Interviewer: The target is a DUF192 domain-containing protein from Comamonadaceae.

Target sequence: MHRIDAQVAADPVQRELGLMYRRYMPKNEGMLFVFERPTIQCFWMRNTVLPLTVAFVAEDGTIVQFADMEPLSNRSHCSRVAVRYVLEMHQGWFAQRGIREGMRIHGGPFDP

Starting minibinder: NVDDNKGALNRQGMDEIFAILDDESLSDEEKIKKIKERLLKYTKLNPEQAQAIAEKIVALAKARAKGESGGLERISLEILPIN

Predicted structure:
């Protein structure tokens, strides 16, 4: 079992700022981006110095895609399919734990 | 972070707001005032909307510098190994 302490970014300002300017984040802390409807989501590392991996997550909590994002890069990383959630963690956090596409996230909005 | 391909602000407006946030000589109140001015300059927000958004931006940035939530909700999530 892998536990995550996630901050929730649910409005447009919170989502745009994301983890910008963060210089330190506890090992198991991340940010869950919550969208009003499933759409193609694009993410970048503008003003973000922490190396991050994003998981694009379906409405039921299934991880459908990962992207490793380089610090301070304006390269856009977009989901292949419409998703309602995106979870940012420290880069490598998922891979180090053997977490793969198809695995499900539980808790929060995923346990209705 | 979300790349929404031109949210309410253009790149120059965002750069100016981030420069204000980074200016350690400014108080939180001064930062709010200056960010509000940029929101009014670069967006169609009214002054009340610009004030509220500027206050939120400064609070979130300040909390992030300290490693705090900045008013963001926190939740516990779990991922189970596949069996």
């Amino acid at each position: 079992m892998h536990r995550i302490d996630a901050q929730v970014a649910a409005d447009p300002v919170q989502r745009e700022l994301g983890l910008m300017y963060r210089r330190y984040m506890p090992k198991n802390e991340g940010m869950l981006f919550v969208f009003e409807r499933p759409t193609i989501q694009c993410f970048w590392m503008r003003n973000t110095v922490l190396p991050l991996t994003v998981a694009f997550v379906a409405e039921d909590g299934t991880i459908v895609q990962f992207a490793d994002m380089e610090p301070l890069s304006n390269r856009s990383h977009c989901s292949r399919v419409a998703v309602r959630y995106v979870l940012e963690m420290h880069q490598g956090w998922f891979a180090q734990r053997g977490i793969r596409e198809g695995m499900r996230i539980h808790g929060g909005p995923f346990d209705p | 972070n979300v790349d929404d391909n031109k949210g309410a602000l253009n790149r120059q407006g965002m750069d100016e707001i981030f420069a204000i946030l980074d200016d350690e000589s400014l108080s939180d109140e001064e930062k709010i005032k200056k960010i509000k001015e940029r929101l009014l300059k670069y967006t169609k927000l009214n002054p009340e909307q610009a004030q509220a958004i500027a206050e939120k931006i400064v609070a979130l940035a300040k909390a992030r510098a300290k490693g705090e939530s900045g008013g963001l909700e926190r939740i516990s999530l779990e991922i189970l190994p596949i069996n």

Designer: Every structure and binding effect discussed here is computed, not measured.

Interviewer: Round one makes E73D, S76V and L80F in the binder. What happens?

Designer: The ranking stays about level, so the starting design stands. Asp73 keeps the backbone hydrogen bond to target Val8 but loses the packing against it. On the binder's strand, Val76 rests against target Arg3, which serine only grazes. Phe80 meets target Met1 and His106, just as leucine does.

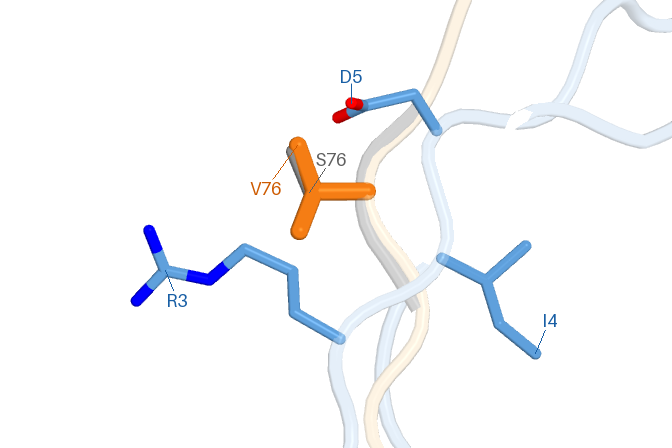
S76V beside target Arg3, Ile4 and Asp5, with the old side chain gray, the new one orange and target residues blue. In every panel, a dashed line is a polar contact in that particular model; only those that persist from model to model count as bonds in the text.

Interviewer: What about R11E, in the first helix?

Designer: It is expected to hurt and is dropped. Binder Arg11 sits near the like charge of target Arg46, so glutamate might seem a natural partner. But the variant cannot be placed reliably on the target, leaving the result unexplained.

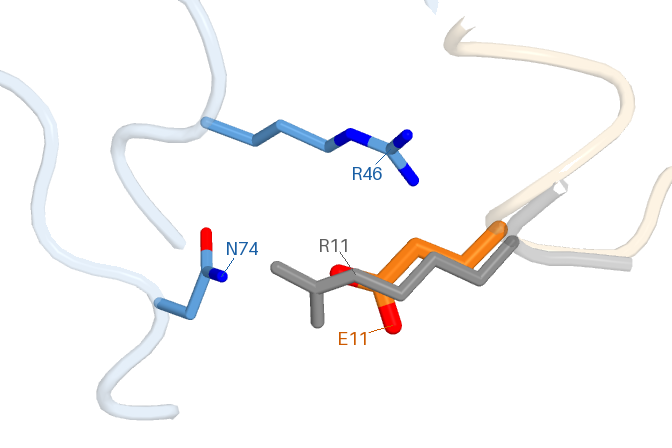
R11E laid onto the earlier design's pose, near target Arg46 and Asn74.

Interviewer: And I57L with E73L?

Designer: The pair is predicted to be tolerated, with no gain to carry forward. Leu57, in the third helix, makes fuller contact with target Val13. Leu73 retains both packing and backbone bonding with target Val8. Glutamate, aspartate and leucine all serve here, suggesting that the backbone matters most.

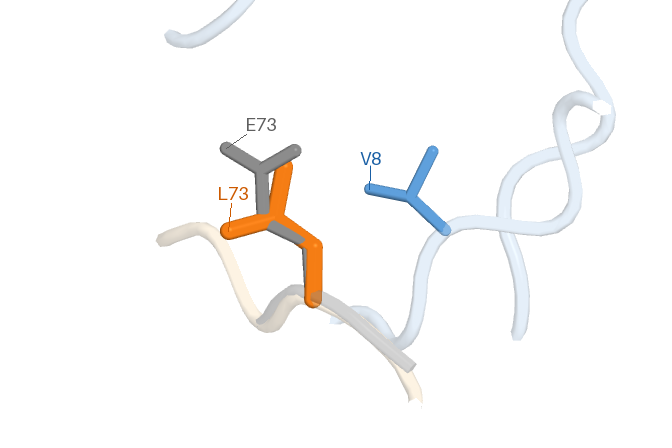
E73L next to target Val8.

Interviewer: Round four combines Q12E, I53R and A65R. How does it fare?

Designer: It ranks higher and becomes the best design so far. In the third helix, Arg53 now lies against target Val13 and Arg65 against target Tyr21, where the old residues have no lasting contact. Position 12 stays off the interface. Arginine's reach may extend the helix's contact surface, but no mutation can be credited alone.

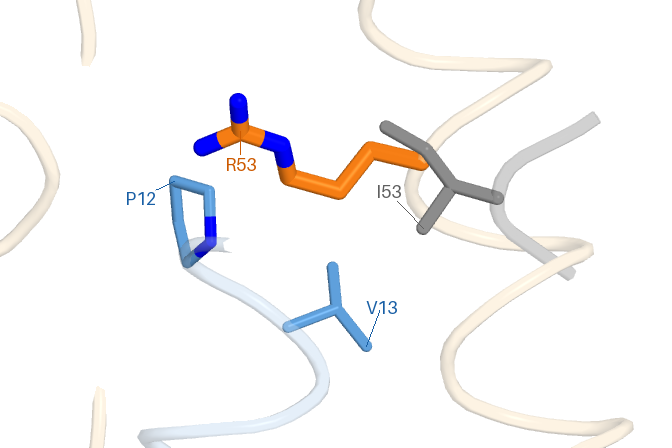
I53R beside target Pro12 and Val13.

Interviewer: What does S76P do to that design?

Designer: It makes little predicted difference and is not kept. Proline often disrupts strands, but here, like serine, it just brushes target Ile4 and the loop around His106. With valine also tolerated, this side chain seems to contribute little.

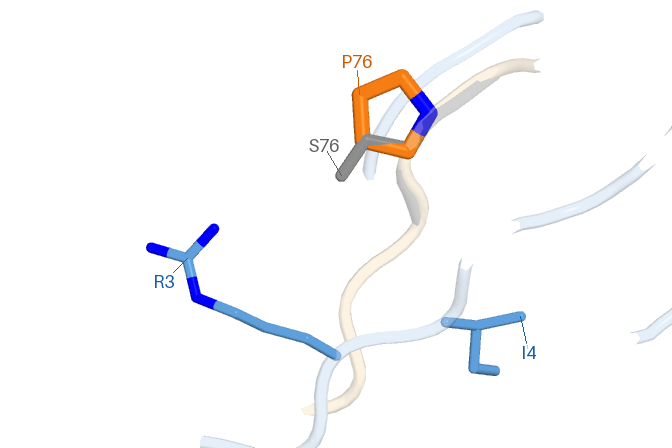
S76P near target Arg3 and Ile4.

Interviewer: How about N1Q, D3V and F18Q?

Designer: Together they are predicted to be damaging and are discarded. Beforehand, binder Asn1 hydrogen bonds with target Leu19, Trp44, Thr48 and Glu88, binder Asp3 with target Cys42 and Ser76, and binder Phe18 leans on target Met20 and Arg46. The variant has no trustworthy pose, so the cause could lie in the N-terminal loop, the first helix or both.

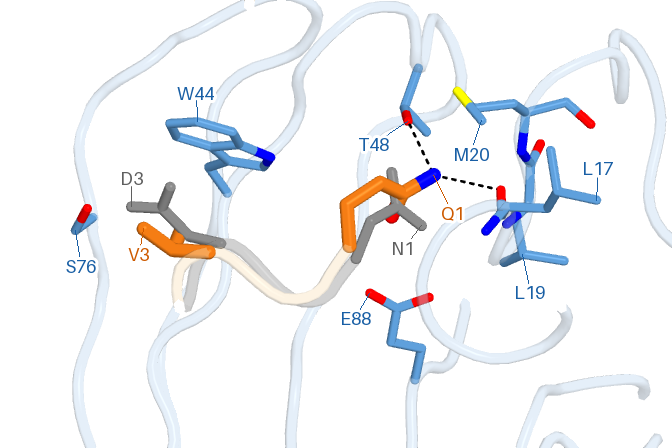
N1Q and D3V among target residues including Leu19, Trp44, Thr48, Ser76 and Glu88.

Interviewer: Round seven brings V2A, N5Q and K6A, all in that loop. The result?

Designer: It ranks lower and is set aside. Binder Val2 nestles among target Phe33, Phe35 and Phe43, and of those rings alanine reaches only Phe43. A hydrogen bond to target Trp44 also disappears. Binder positions 5 and 6 hardly engage either way, so lost hydrophobic packing is a plausible cause, though not an isolated one.

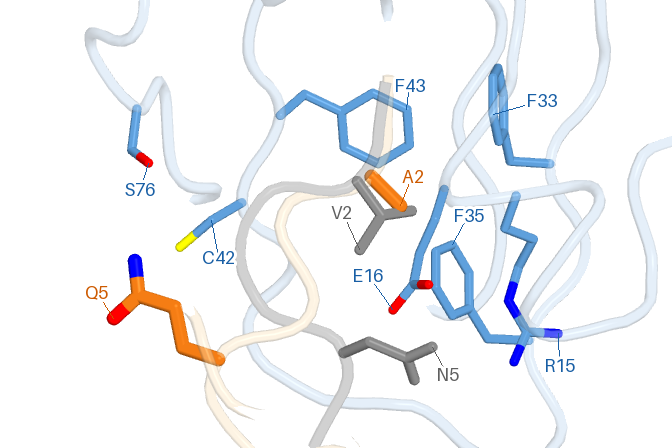
V2A and N5Q with target residues including Arg15, Phe33, Phe35 and Phe43.

Interviewer: What comes of R74K, on the strand?

Designer: It is predicted to be neutral, so arginine stays. Lysine preserves the salt bridge to target Glu29 and the packing against Gln7, but gives up the bridge to target Asp5, which appears dispensable.

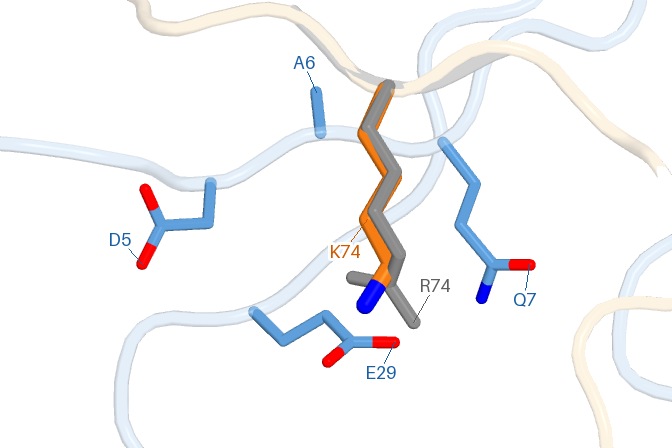
R74K near target Asp5, Gln7 and Glu29.

Interviewer: And L72A, in the loop before the strand?

Designer: The design ranks about the same, and leucine remains. Leu72 touches target Gln7, Val8, Gln14 and Met31, whereas alanine scarcely reaches the surface. The contacts do not explain why that loss costs so little.

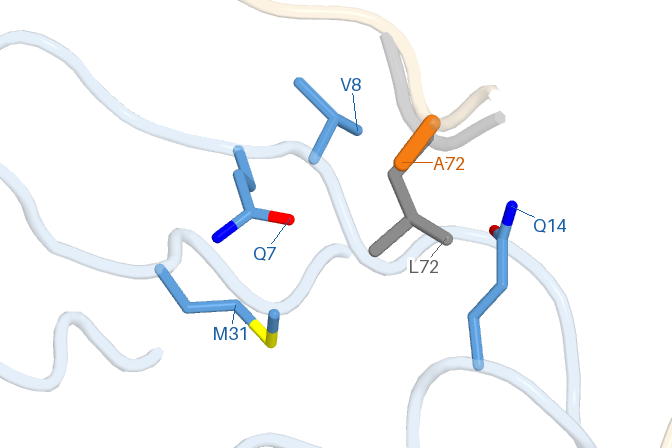
L72A with target Gln7, Val8, Gln14 and Met31.

Interviewer: Round ten makes N1Y, R11A and F18G. Where does it land?

Designer: Far lower, and none is kept. Tyrosine puts a bulky ring into Asn1's polar network. Alanine removes the arginine that lies on target Trp44 and bonds to the backbone of Asn74. Glycine removes the ring touching target Met20 and Arg46, and tends to weaken helices. Any could contribute, and no dependable pose emerges to separate them.

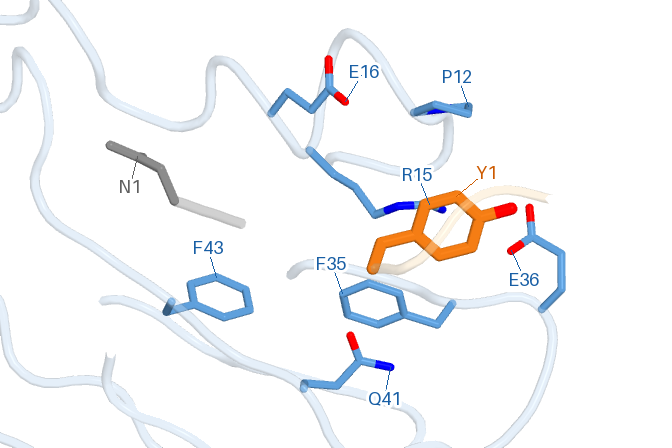
N1Y laid onto the earlier design's pose, near target Arg15, Glu16, Phe35 and Phe43.

Interviewer: What about R64Y, in the third helix?

Designer: It is expected to help, and it joins the best design so far. Arg64 bonds to the backbone of target Gly18 and touches Tyr21 and Arg22. Tyr64 instead settles against target Leu17 and Arg22, hydrogen bonding to the latter. A ring with a polar tip probably suits this partly greasy, partly charged patch.

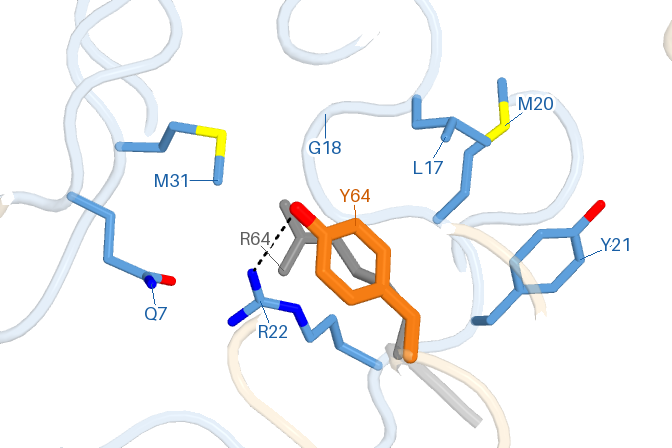
R64Y among target Leu17, Gly18, Tyr21 and Arg22.

Interviewer: How do R53E and Y64Q compare with that?

Designer: They rank lower and are dropped. Arg53 by now forms a salt bridge with target Glu16; glutamate loses it and nearly lets go of target Val13. Gln64 still touches target Leu17 and bonds to Arg22, adding bonds to the backbone of Gly18 and Met20, but no longer packs against Arg22. Reduced packing or the reversed charge may outweigh the added hydrogen bonds.

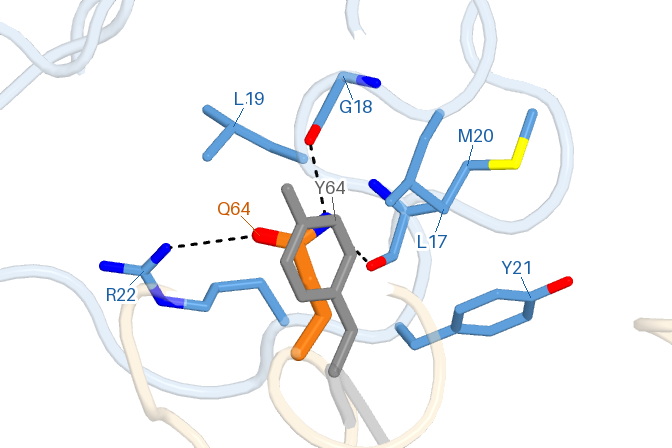
Y64Q with target Leu17, Gly18, Met20 and Arg22.

Interviewer: R74K returns, now alongside Tyr64. What is the prediction?

Designer: Again tolerated, and again not adopted. Lysine holds target Gln7 and Glu29 while releasing Asp5, so either positive side chain seems adequate.

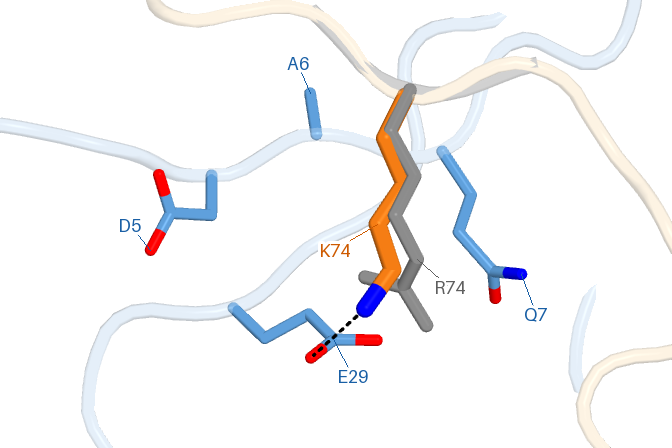
R74K beside target Asp5, Ala6, Gln7 and Glu29.

Interviewer: And L9Y with L60F?

Designer: That pair is predicted to be severely damaging, so both leucines stay. Binder position 9 goes from skimming target Glu16 to skimming Val13, while Phe60 meets target Gln14 and Leu17 as leucine does. Elsewhere, binder Arg11, Arg53 and Lys56 lose contacts with target Asn74, Glu16 and Val13, respectively. The larger rings may shift the helices, but the contacts do not fully explain so large a drop.

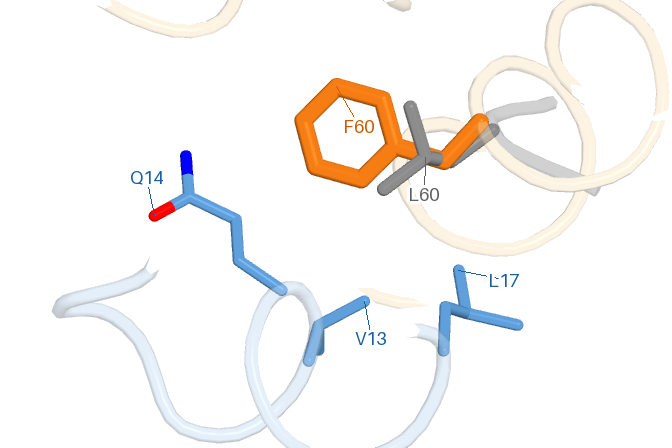
L60F near target Val13, Gln14 and Leu17.

Interviewer: Round fifteen combines R53I, L77F and E78T. What follows?

Designer: They are expected to hurt and are left behind. Ile53 loses the bridge to target Glu16 and most contact with Val13. On the strand, Phe77 gains target Ile4, Ala6, Leu32 and Leu87 but loses Phe110, while Thr78 trades packing on target His106 for His2 and Arg3. Both keep their backbone bonds. Each round that replaces Arg53 ranks lower, though always with other mutations present.

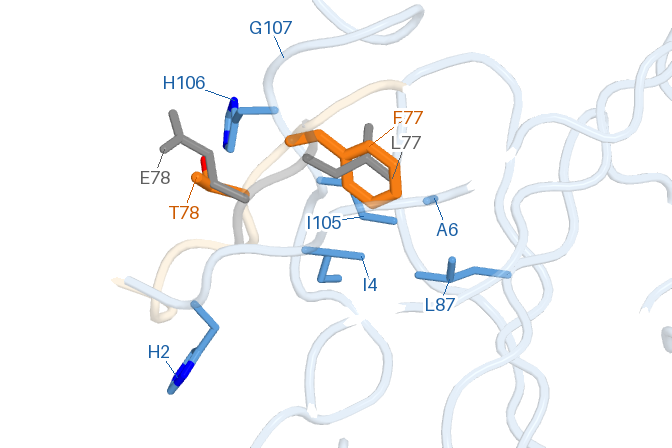
L77F and E78T with target residues including His2, Ile4, Leu87 and His106.

Interviewer: What about M14L and L21V, in the first helix?

Designer: They are predicted to be advantageous, and both are kept. Leu14 retains methionine's contact with target Trp44 and adds Glu16, while binder position 21 remains at the fringe of target Tyr21. Binder Asn1 gains target Phe43, and Arg53 loses its salt bridge, which therefore seems inessential. A snugger fit at position 14 is plausible, but the mutations are not tested apart.

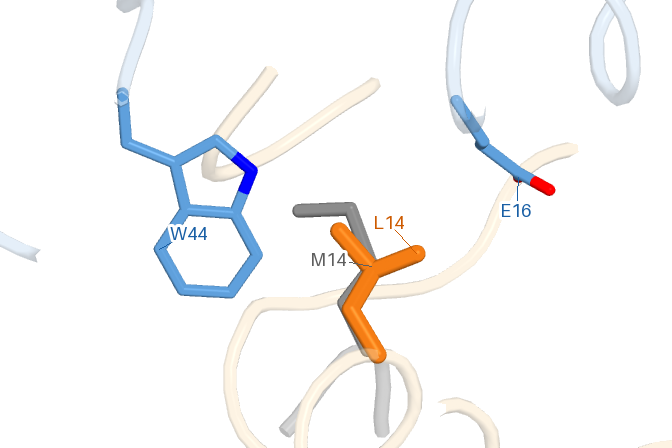
M14L beside target Glu16 and Trp44.

Interviewer: Which design is best overall?

Designer: The one carrying Q12E, M14L, L21V, I53R, R64Y and A65R. It ranks far above the start, with a confidently predicted interface.

Final sequence: NVDDNKGALNREGLDEIFAIVDDESLSDEEKIKKIKERLLKYTKLNPEQAQARAEKIVALAKAYRKGESGGLERISLEILPIN

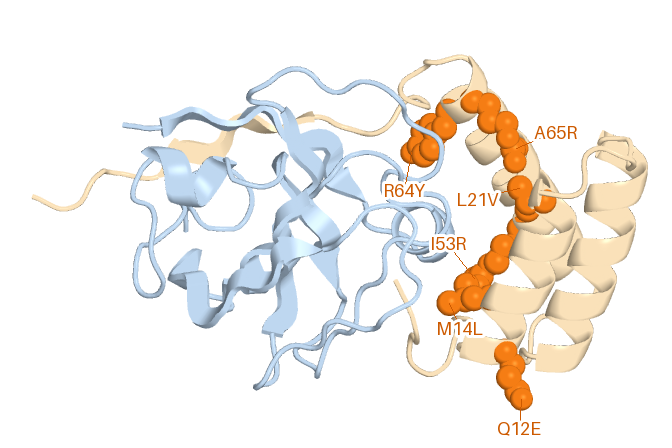
The final complex, with the target pale blue, the binder pale orange and side chains that differ from the start as orange spheres.

Interviewer: So what does this target want from a binder?

Designer: The predictions favor an extended segment whose backbone, at binder positions 73, 75, 77, 78 and 79, pairs with target Val8, Ala6, Ile4, His106 and His2. Hydrophobic Ile75, Leu77 and Ile79 supply its packing, and arginine or lysine at 74 meets target Glu29. Binder side chains 72, 73, 76 and 80 tolerate the changes tried.

Along the target helix bearing Val13 and Leu17, they favor the binder's long Arg53, aliphatic Leu60 and aromatic Tyr64, with Arg65 reaching target Tyr21. Only tyrosine's benefit is shown in isolation. Around target Trp44 and Arg46, they favor binder Arg11, hydrophobic Leu14 and Phe18, and acidic Asp15. The binder's Asn1 and Val2 lie by target Phe43 and Trp44, although their modelled contacts shift between designs.

The predictions argue against glutamate at binder position 11. From combined mutations, they also caution against altering the first three residues, removing Phe18 or Arg53, and placing aromatic rings at 9 and 60 together.